Sequence edits to a minibinder against YgiN

The target was the quinol monooxygenase YgiN from Bacillales.

Target sequence: MTVTIKAFLQAEPGKEEALKTELKKALAPSRAEAGCLEYVLYESEAQDGVFIFSEQWKDEEAVQQHIQTEHYQAYRENTENLVVSREVYKLKPVE

Starting minibinder: NNGGGGPLSRAIRAALERVKAKKRATGKKIYRTDWQIEQLSIELRASSSEEERAQLRAEIAELARRLAELKARSRKYKIAIAFLVRLQ

Folding the sequences together gives this model.
């Protein structure tokens, strides 16, 4: 069963561009993973510094492989001091 | 929305800033706790020692309980913020 993930990140005030730069670095390497079906970064038009990863993975194993990658680890490490909140939702369709 | 430069409006704005600060601090703790769980999960997947695996599972369970507590706290702050915003 595919796994859908929405990760919401809010930048620390004054760190909005730095956060965006770091988040963008994860896009191409994540899309290249064999289990990746979707990996898109959105930014809010209304609220500066709010970003959303929209992700879809083949299965839970693909997600576990993703979190072990160097590009995932780098993203977590390099954004630790740039975000004031990160909320992650694992989702499945209601229908 | 700024119909009151008086004491009540300033008190509401002060309370709003305090709750926002608490929510931000809680969010940073959520970030670190979640990342710690991920790191321990990676260690667990790599371990073949039953004793080590049992210890890692116990540590993950404790952090998961703390993460749930922090998330609940964050939701309460979110509700409080929404309430204070409506009073402005």

All structures and all effects of edits on binding were computational predictions, not measurements.

Design 1 carried p.Glu38Tyr/p.Gln39His, which greatly reduced predicted binding relative to the start. Binder Glu38 had lain against target Ile67 and Tyr72, hydrogen-bonded to that tyrosine and formed a salt bridge with target Arg76. Binder Gln39 had hydrogen-bonded to target Gln73. The variant could not be placed reliably. Losing the negative charge may have mattered, but the edits were not separated. The start remained the running best.

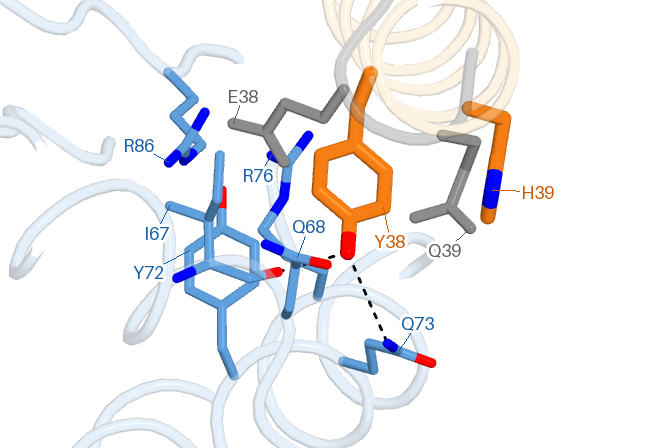
The p.Glu38Tyr/p.Gln39His edits near target Ile67, Tyr72, Gln73 and Arg76, with old side chains gray, new ones orange and target residues blue. These views use one predicted model apiece and draw its polar contacts as dashes; the description keeps to bonds found in a majority of the models.

Design 2 carried p.Ile30Tyr, and between it and the running best, the variant was the better predicted binder. Binder Ile30 had made no consistent contact, and the tyrosine only grazed target Arg86. Elsewhere, binder Arg24 gained packing against target Pro13, while the backbone of binder Tyr31 lost a hydrogen bond to target Arg76. These small changes did not clearly explain the gain. Design 2 became the running best.

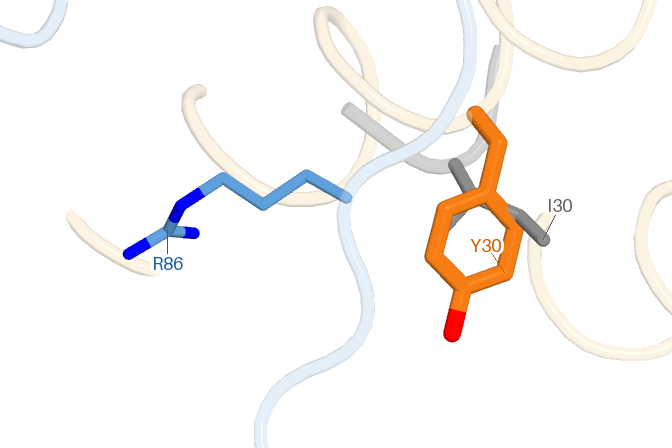
The p.Ile30Tyr edit beside target Arg86.

In design 3, p.Asp34Gln/p.Trp35Tyr severely compromised predicted affinity. Binder Asp34 had formed a salt bridge with target Arg86, and binder Trp35 had rested on target Arg76 and Glu77. No dependable binding arrangement emerged for the variant. A neutral glutamine cannot preserve a salt bridge, which offered a possible explanation. Neither edit was kept.

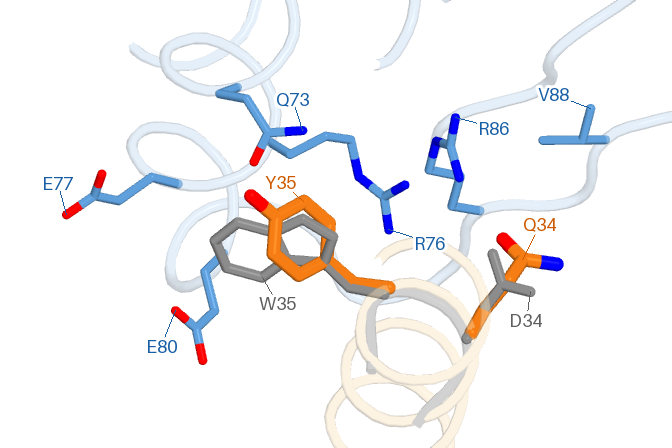
The p.Asp34Gln/p.Trp35Tyr variant laid onto the earlier pose, with target Arg76, Glu77 and Arg86.

Predicted binding after p.Trp35Tyr/p.Glu50Pro, design 4, was much weaker than for the running best. The binder docked differently, with its Tyr35 away from target Arg76 and Glu77, hydrogen-bonded to target Glu60 and Lys90 and packed around target Val63, Gln64 and Ile67. Binder position 50 had no stable contact before or after. Proline might have disturbed the second helix there, although the pair left the cause open. The design was dropped.

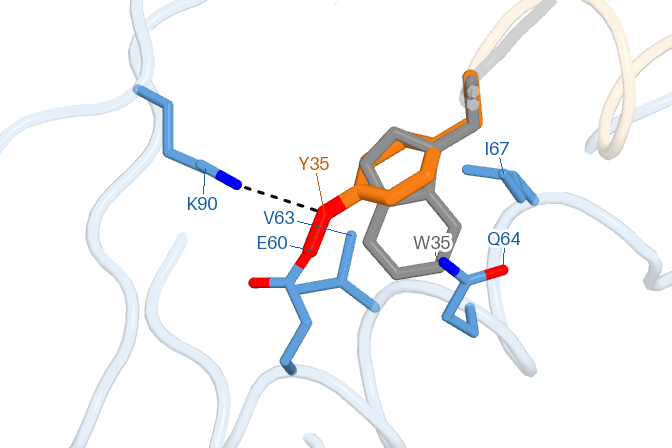
The p.Trp35Tyr edit near target Glu60, Val63, Gln64, Ile67 and Lys90, with the old binder laid onto the new pose.

Design 5, the binder with p.Tyr31Phe/p.Arg45Lys, was a far weaker predicted hit than the running best. Binder Phe31 still packed against target Arg76, Glu80, Val83 and Arg86, but without the hydroxyl it lost the side-chain hydrogen bonds to target Arg76 and Thr79. Binder Lys45 only brushed target Gln64 and lacked the arginine's salt bridge to target Glu61. Both seemingly conservative edits removed polar contacts, and neither was retained.

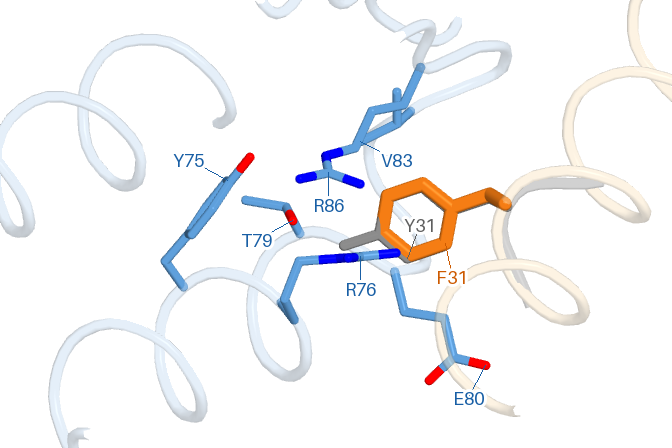
The p.Tyr31Phe edit among target Arg76, Thr79, Glu80, Val83 and Arg86.

Design 6 carried p.Trp35Tyr/p.Gln36Arg, which improved predicted binding over the running best. Binder Tyr35 kept the tryptophan's packing against target Arg76 and Glu77 and added a hydrogen bond to that glutamate, a natural partner for a phenolic hydroxyl. Binder Lys28 and Tyr31 gained packing against target Glu12 and Thr79, respectively. Binder position 36 made no lasting contact in either form, so the tyrosine seemed the likelier contributor, though it was not isolated. Both edits joined p.Ile30Tyr in the new running best.

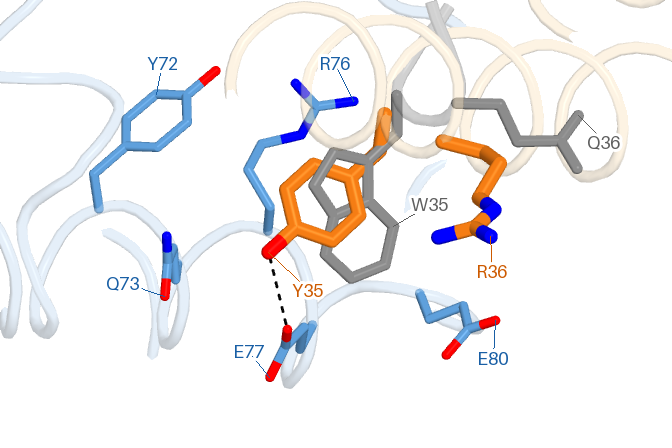
The p.Trp35Tyr/p.Gln36Arg edits with target Gln73, Arg76, Glu77 and Glu80.

Design 7 carried p.Ile42Asn/p.Lys71Arg, and the running best was by far the better predicted binder of the two. Binder Ile42 had packed against target Ile67 and Gln68, whereas the polar asparagine found no regular partner. Binder Arg71, on the second helix, gained a salt bridge to target Glu80, but binder Arg32 and Arg45 lost packing against target Glu80 and Gln64. The lost packing may have outweighed the new charge pair. The edits were discarded.

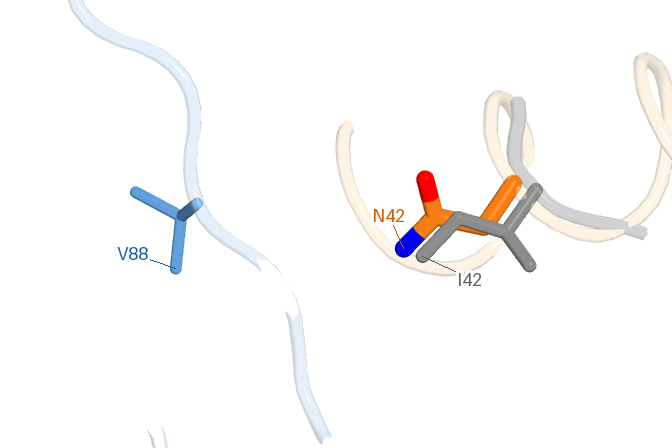
The p.Ile42Asn edit and target Val88, with the old binder laid onto the new pose.

In design 8, p.Lys28His/p.Arg32Gln sharply lowered computed affinity. Binder Lys28 had formed a salt bridge with target Glu12 and lain against target Val84. Binder Arg32 had packed against target Glu80 and hydrogen-bonded to target Asn81. The variant's placement was uncertain, but its shorter, largely neutral side chains plausibly suited these acidic neighbours less well. Design 6 remained the running best.

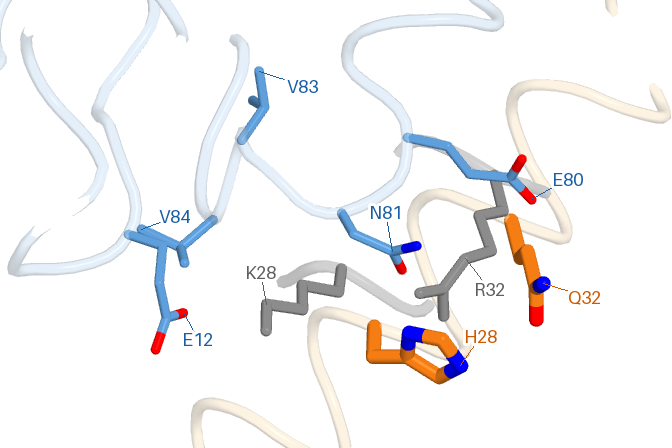
The p.Lys28His/p.Arg32Gln variant laid onto the earlier pose, with target Glu12, Glu80, Asn81 and Val84.

Modelled binding after p.Thr33Ile/p.Tyr35Trp, design 9, was weaker. The restored binder Trp35 packed against target Arg76 and Glu77 without the hydrogen bond to the latter, and the packing that binder Lys28 and Tyr31 had gained in design 6 disappeared. Binder position 33 stayed out of steady contact. This supported a preference for tyrosine at 35, although an effect of p.Thr33Ile could not be excluded. Neither edit was kept.

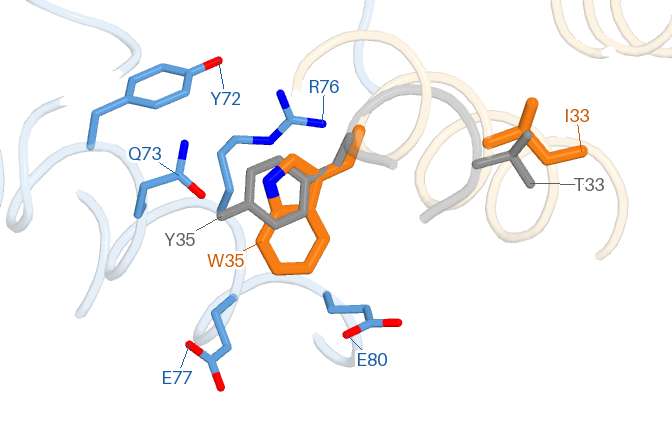
The p.Thr33Ile/p.Tyr35Trp edits with target Gln73, Arg76, Glu77 and Glu80.

Design 10, the binder with p.Tyr31Arg/p.Gln39Tyr, was predicted to be a much weaker hit than the running best. Binder Tyr31 had sat among target Arg76, Thr79, Glu80, Val83 and Arg86, while binder Gln39 no longer had a consistent partner in the running best. No reliable complex was obtained. Arginine at 31 would remove the ring and bring positive charge near the target's arginines, a plausible mismatch. The pair was set aside.

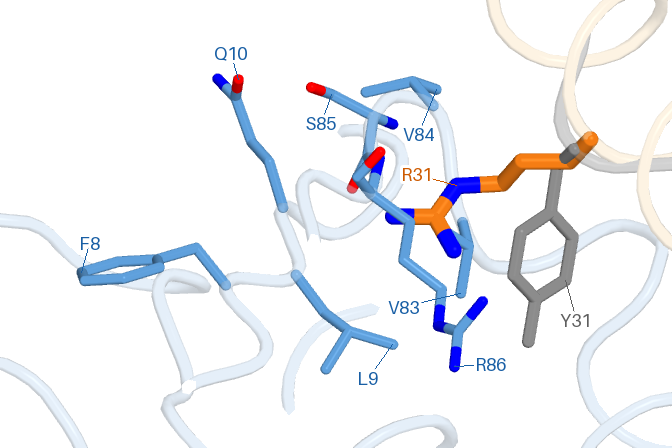
The p.Tyr31Arg edit laid onto the earlier pose, with target Leu9, Val83, Val84 and Arg86.

Design 11 carried p.Arg32Lys, which did essentially nothing to predicted binding. Binder Lys32 kept the packing against target Glu80 and traded the arginine's hydrogen bond to target Asn81 for a salt bridge with that glutamate. Either long, positive side chain appeared to serve here. The running best kept its arginine.

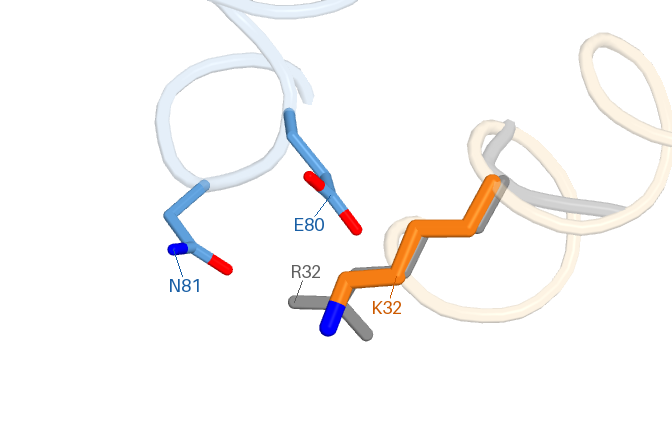
The p.Arg32Lys edit beside target Glu80 and Asn81.

Design 12 carried p.Arg45Phe, and of the two, the running best was expected to bind far better. Binder Arg45 had formed a salt bridge with target Glu61 and both packed against and hydrogen-bonded to target Gln64. Phenylalanine held none of these contacts. The binder shifted, and its Lys28 and Tyr31 also lost some contacts. This lone edit suggested that the polar patch helped hold the whole helix in position, which a nonpolar ring could not do. It was not kept.

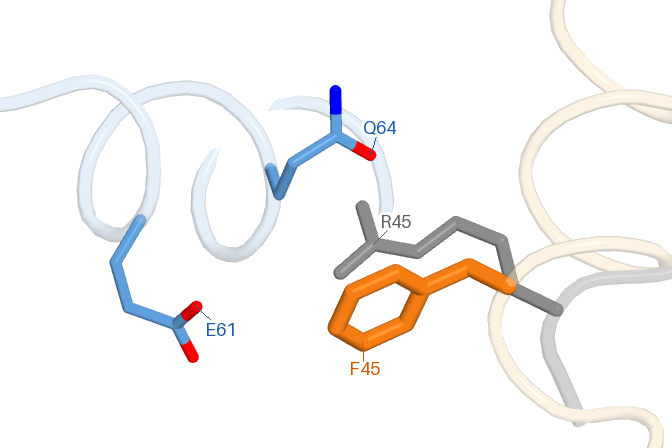
The p.Arg45Phe edit beside target Glu61 and Gln64.

In design 13, p.Tyr31Arg/p.Ala82Gly heavily compromised modelled affinity. The variant had no trustworthy placement, consistent with a need for binder Tyr31's packing and its hydrogen bonds to target Arg76 and Thr79. Binder Ala82 had no regular target contact, but glycine could also have loosened the second helix. The running best was unchanged.

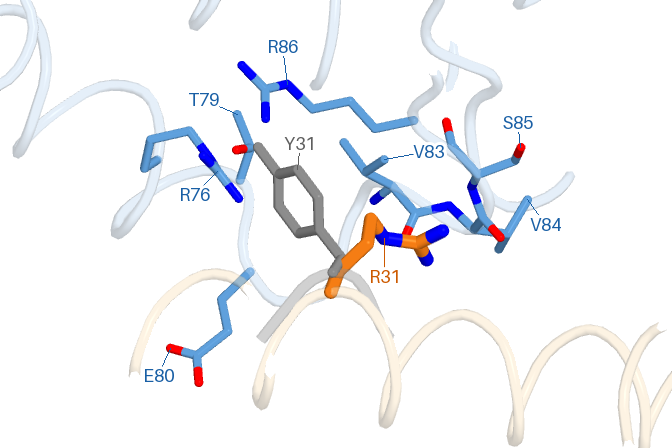
The p.Tyr31Arg edit laid onto the earlier pose, with target Arg76, Thr79, Glu80 and Arg86.

Computed binding after p.Gly27Arg/p.Tyr35Phe, design 14, was far weaker. Binder position 27 only skimmed the target around Val84, whether glycine or arginine. Binder Phe35 retained the packing against target Arg76 and Glu77 but lost the hydrogen bond. The pose shifted, and binder Lys28 lost its salt bridge to target Glu12. The missing hydroxyl, the added bulk at 27 or both could have been responsible, and both edits were dropped.

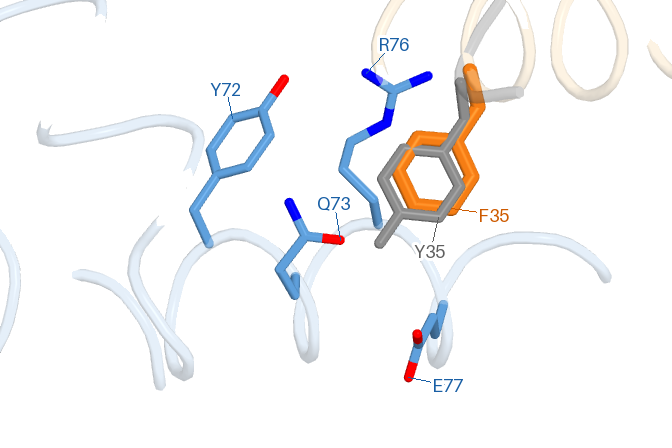
The p.Tyr35Phe edit with target Tyr72, Gln73, Arg76 and Glu77.

Design 15, the binder with p.Arg32Lys/p.Glu38Asp, was a much weaker predicted hit than the running best. In a different pose, binder Asp38 had none of the glutamate's contacts with target Ile67, Tyr72 and Arg76, and binder Lys32 merely grazed target Gln64, Ile67 and Gln68. Since p.Arg32Lys alone had been neutral, the result pointed to p.Glu38Asp. Aspartate keeps the charge but is a methylene shorter, so reach probably mattered. Neither edit went forward.

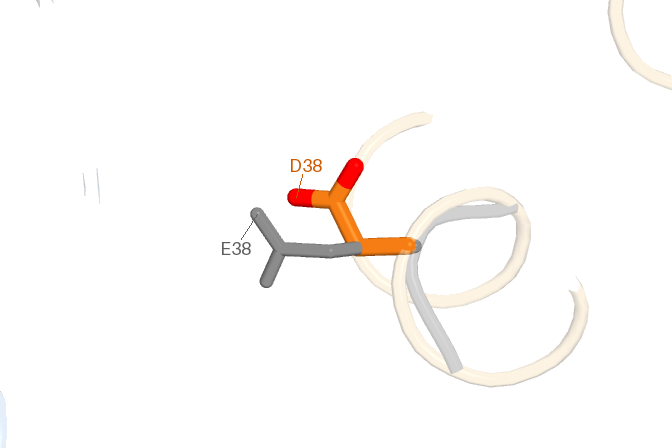
The p.Glu38Asp edit, with the old binder laid onto the new pose and no target residue near enough to draw.

Design 16 carried p.Tyr31Arg/p.Tyr35Asp, which greatly reduced expected binding relative to the running best. The edits removed the binder rings that had lain against target Arg76, and the complex could not be modelled with confidence. Besides losing packing, they may have brought like charges together, binder Arg31 near target Arg86 and binder Asp35 near target Glu77. The design was discarded.

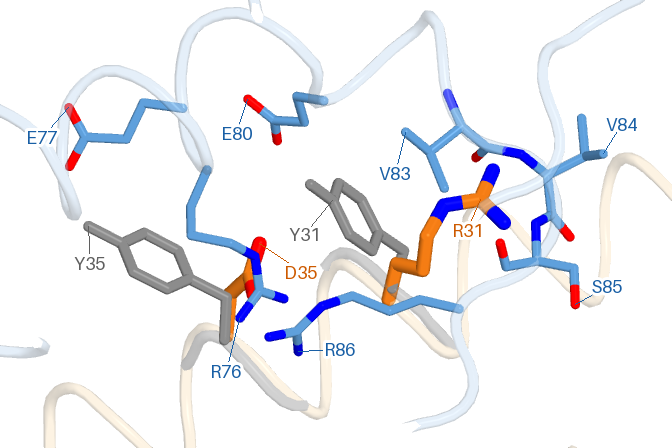
The p.Tyr31Arg/p.Tyr35Asp variant laid onto the earlier pose, with target Arg76, Glu77, Glu80 and Arg86.

Design 17 carried p.Tyr31His/p.Glu38Gln, and the running best was the better predicted binder by a wide margin. The binder settled differently, with its His31 against target Ile67, Tyr72, Gln73 and Arg76, roughly where its Glu38 had been, and its Gln38 against target Val88. The smaller ring and the lost charge may each have weakened the original arrangement. Neither edit was retained.

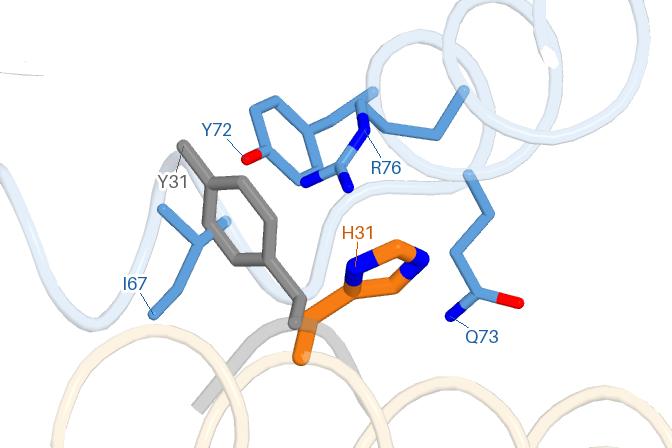
The p.Tyr31His edit near target Ile67, Tyr72, Gln73 and Arg76, with the old binder laid onto the new pose.

In design 18, p.Asp34Glu/p.Glu38Ile cut predicted affinity steeply. The docking changed, and binder Glu34 paired with target Arg76 where the aspartate had paired with target Arg86. Binder Ile38 lay against target Val88. Isoleucine cannot supply the glutamate's polar bonds to target Tyr72 and Arg76, a likely cost, though the longer acid at 34 could have contributed. The running best stood.

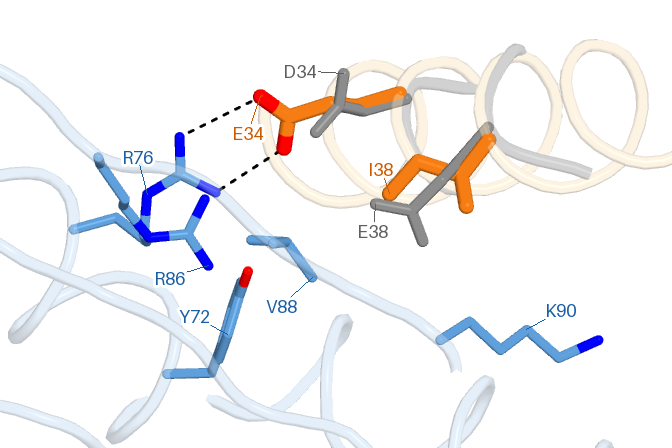
The p.Asp34Glu/p.Glu38Ile edits near target Tyr72, Arg76, Arg86 and Val88, with the old binder laid onto the new pose.

Predicted binding after p.Arg24Gln/p.Tyr31Phe, design 19, was much weaker. Binder Arg24 had formed a salt bridge with target Glu12 and packed against target Pro13 and Val84. In the variant's different pose, binder Gln24 lay against target Glu70, and binder Phe31 moved to target Ile67, Tyr72, Gln73 and Arg76. The effects of losing the charge and the hydroxyl could not be told apart, and the pair was dropped.

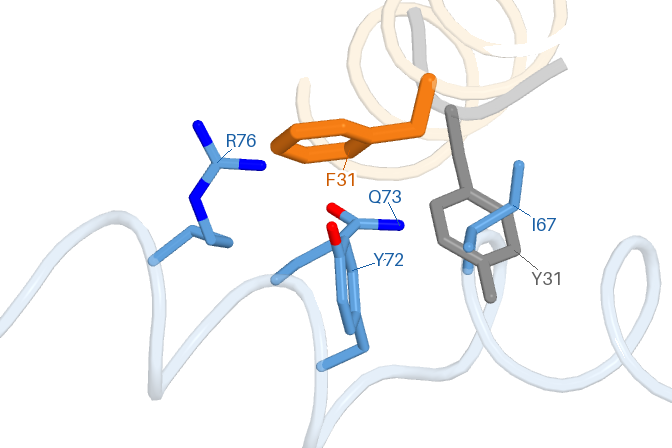
The p.Tyr31Phe edit near target Ile67, Tyr72, Gln73 and Arg76, with the old binder laid onto the new pose.

The best design overall was design 6, carrying p.Ile30Tyr/p.Trp35Tyr/p.Gln36Arg. It was predicted to bind far better than the start, with a confidently modelled interface.

Final sequence: NNGGGGPLSRAIRAALERVKAKKRATGKKYYRTDYRIEQLSIELRASSSEEERAQLRAEIAELARRLAELKARSRKYKIAIAFLVRLQ

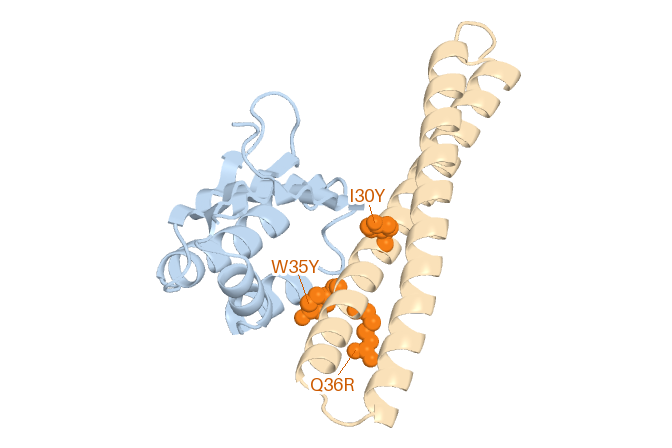
The whole final complex, with the target pale blue, the binder pale orange and side chains that differ from the start as orange spheres.

The predictions favored an interface carried by the binder's first helix and centred on target Arg76. Around that residue they favored binder tyrosines at 31 and 35, with rings for packing and hydroxyls for hydrogen bonds to target Thr79 and Glu77, respectively. At binder position 38 they favored glutamate, with the charge and reach to engage target Arg76 and Tyr72. Tyrosine at binder position 30 helped for no clear structural reason, and binder Arg36 was never tested alone.

Toward one end of the helix, the favored binder had a hydrophobic Ile42 against target Ile67, and Arg45 against target Glu61 and Gln64. Toward the other, its positive Arg24 and Lys28 faced target Glu12, arginine or lysine at 32 faced target Glu80, and its acidic Asp34 faced target Arg86. Most of these preferences rested on paired edits and so remained inferences. The designs to avoid, by these predictions, were those that removed the ring or hydroxyl at binder positions 31 or 35, shortened or neutralized the acid at 38, made 42 polar, replaced the arginine at 45 or stripped the flanking charges.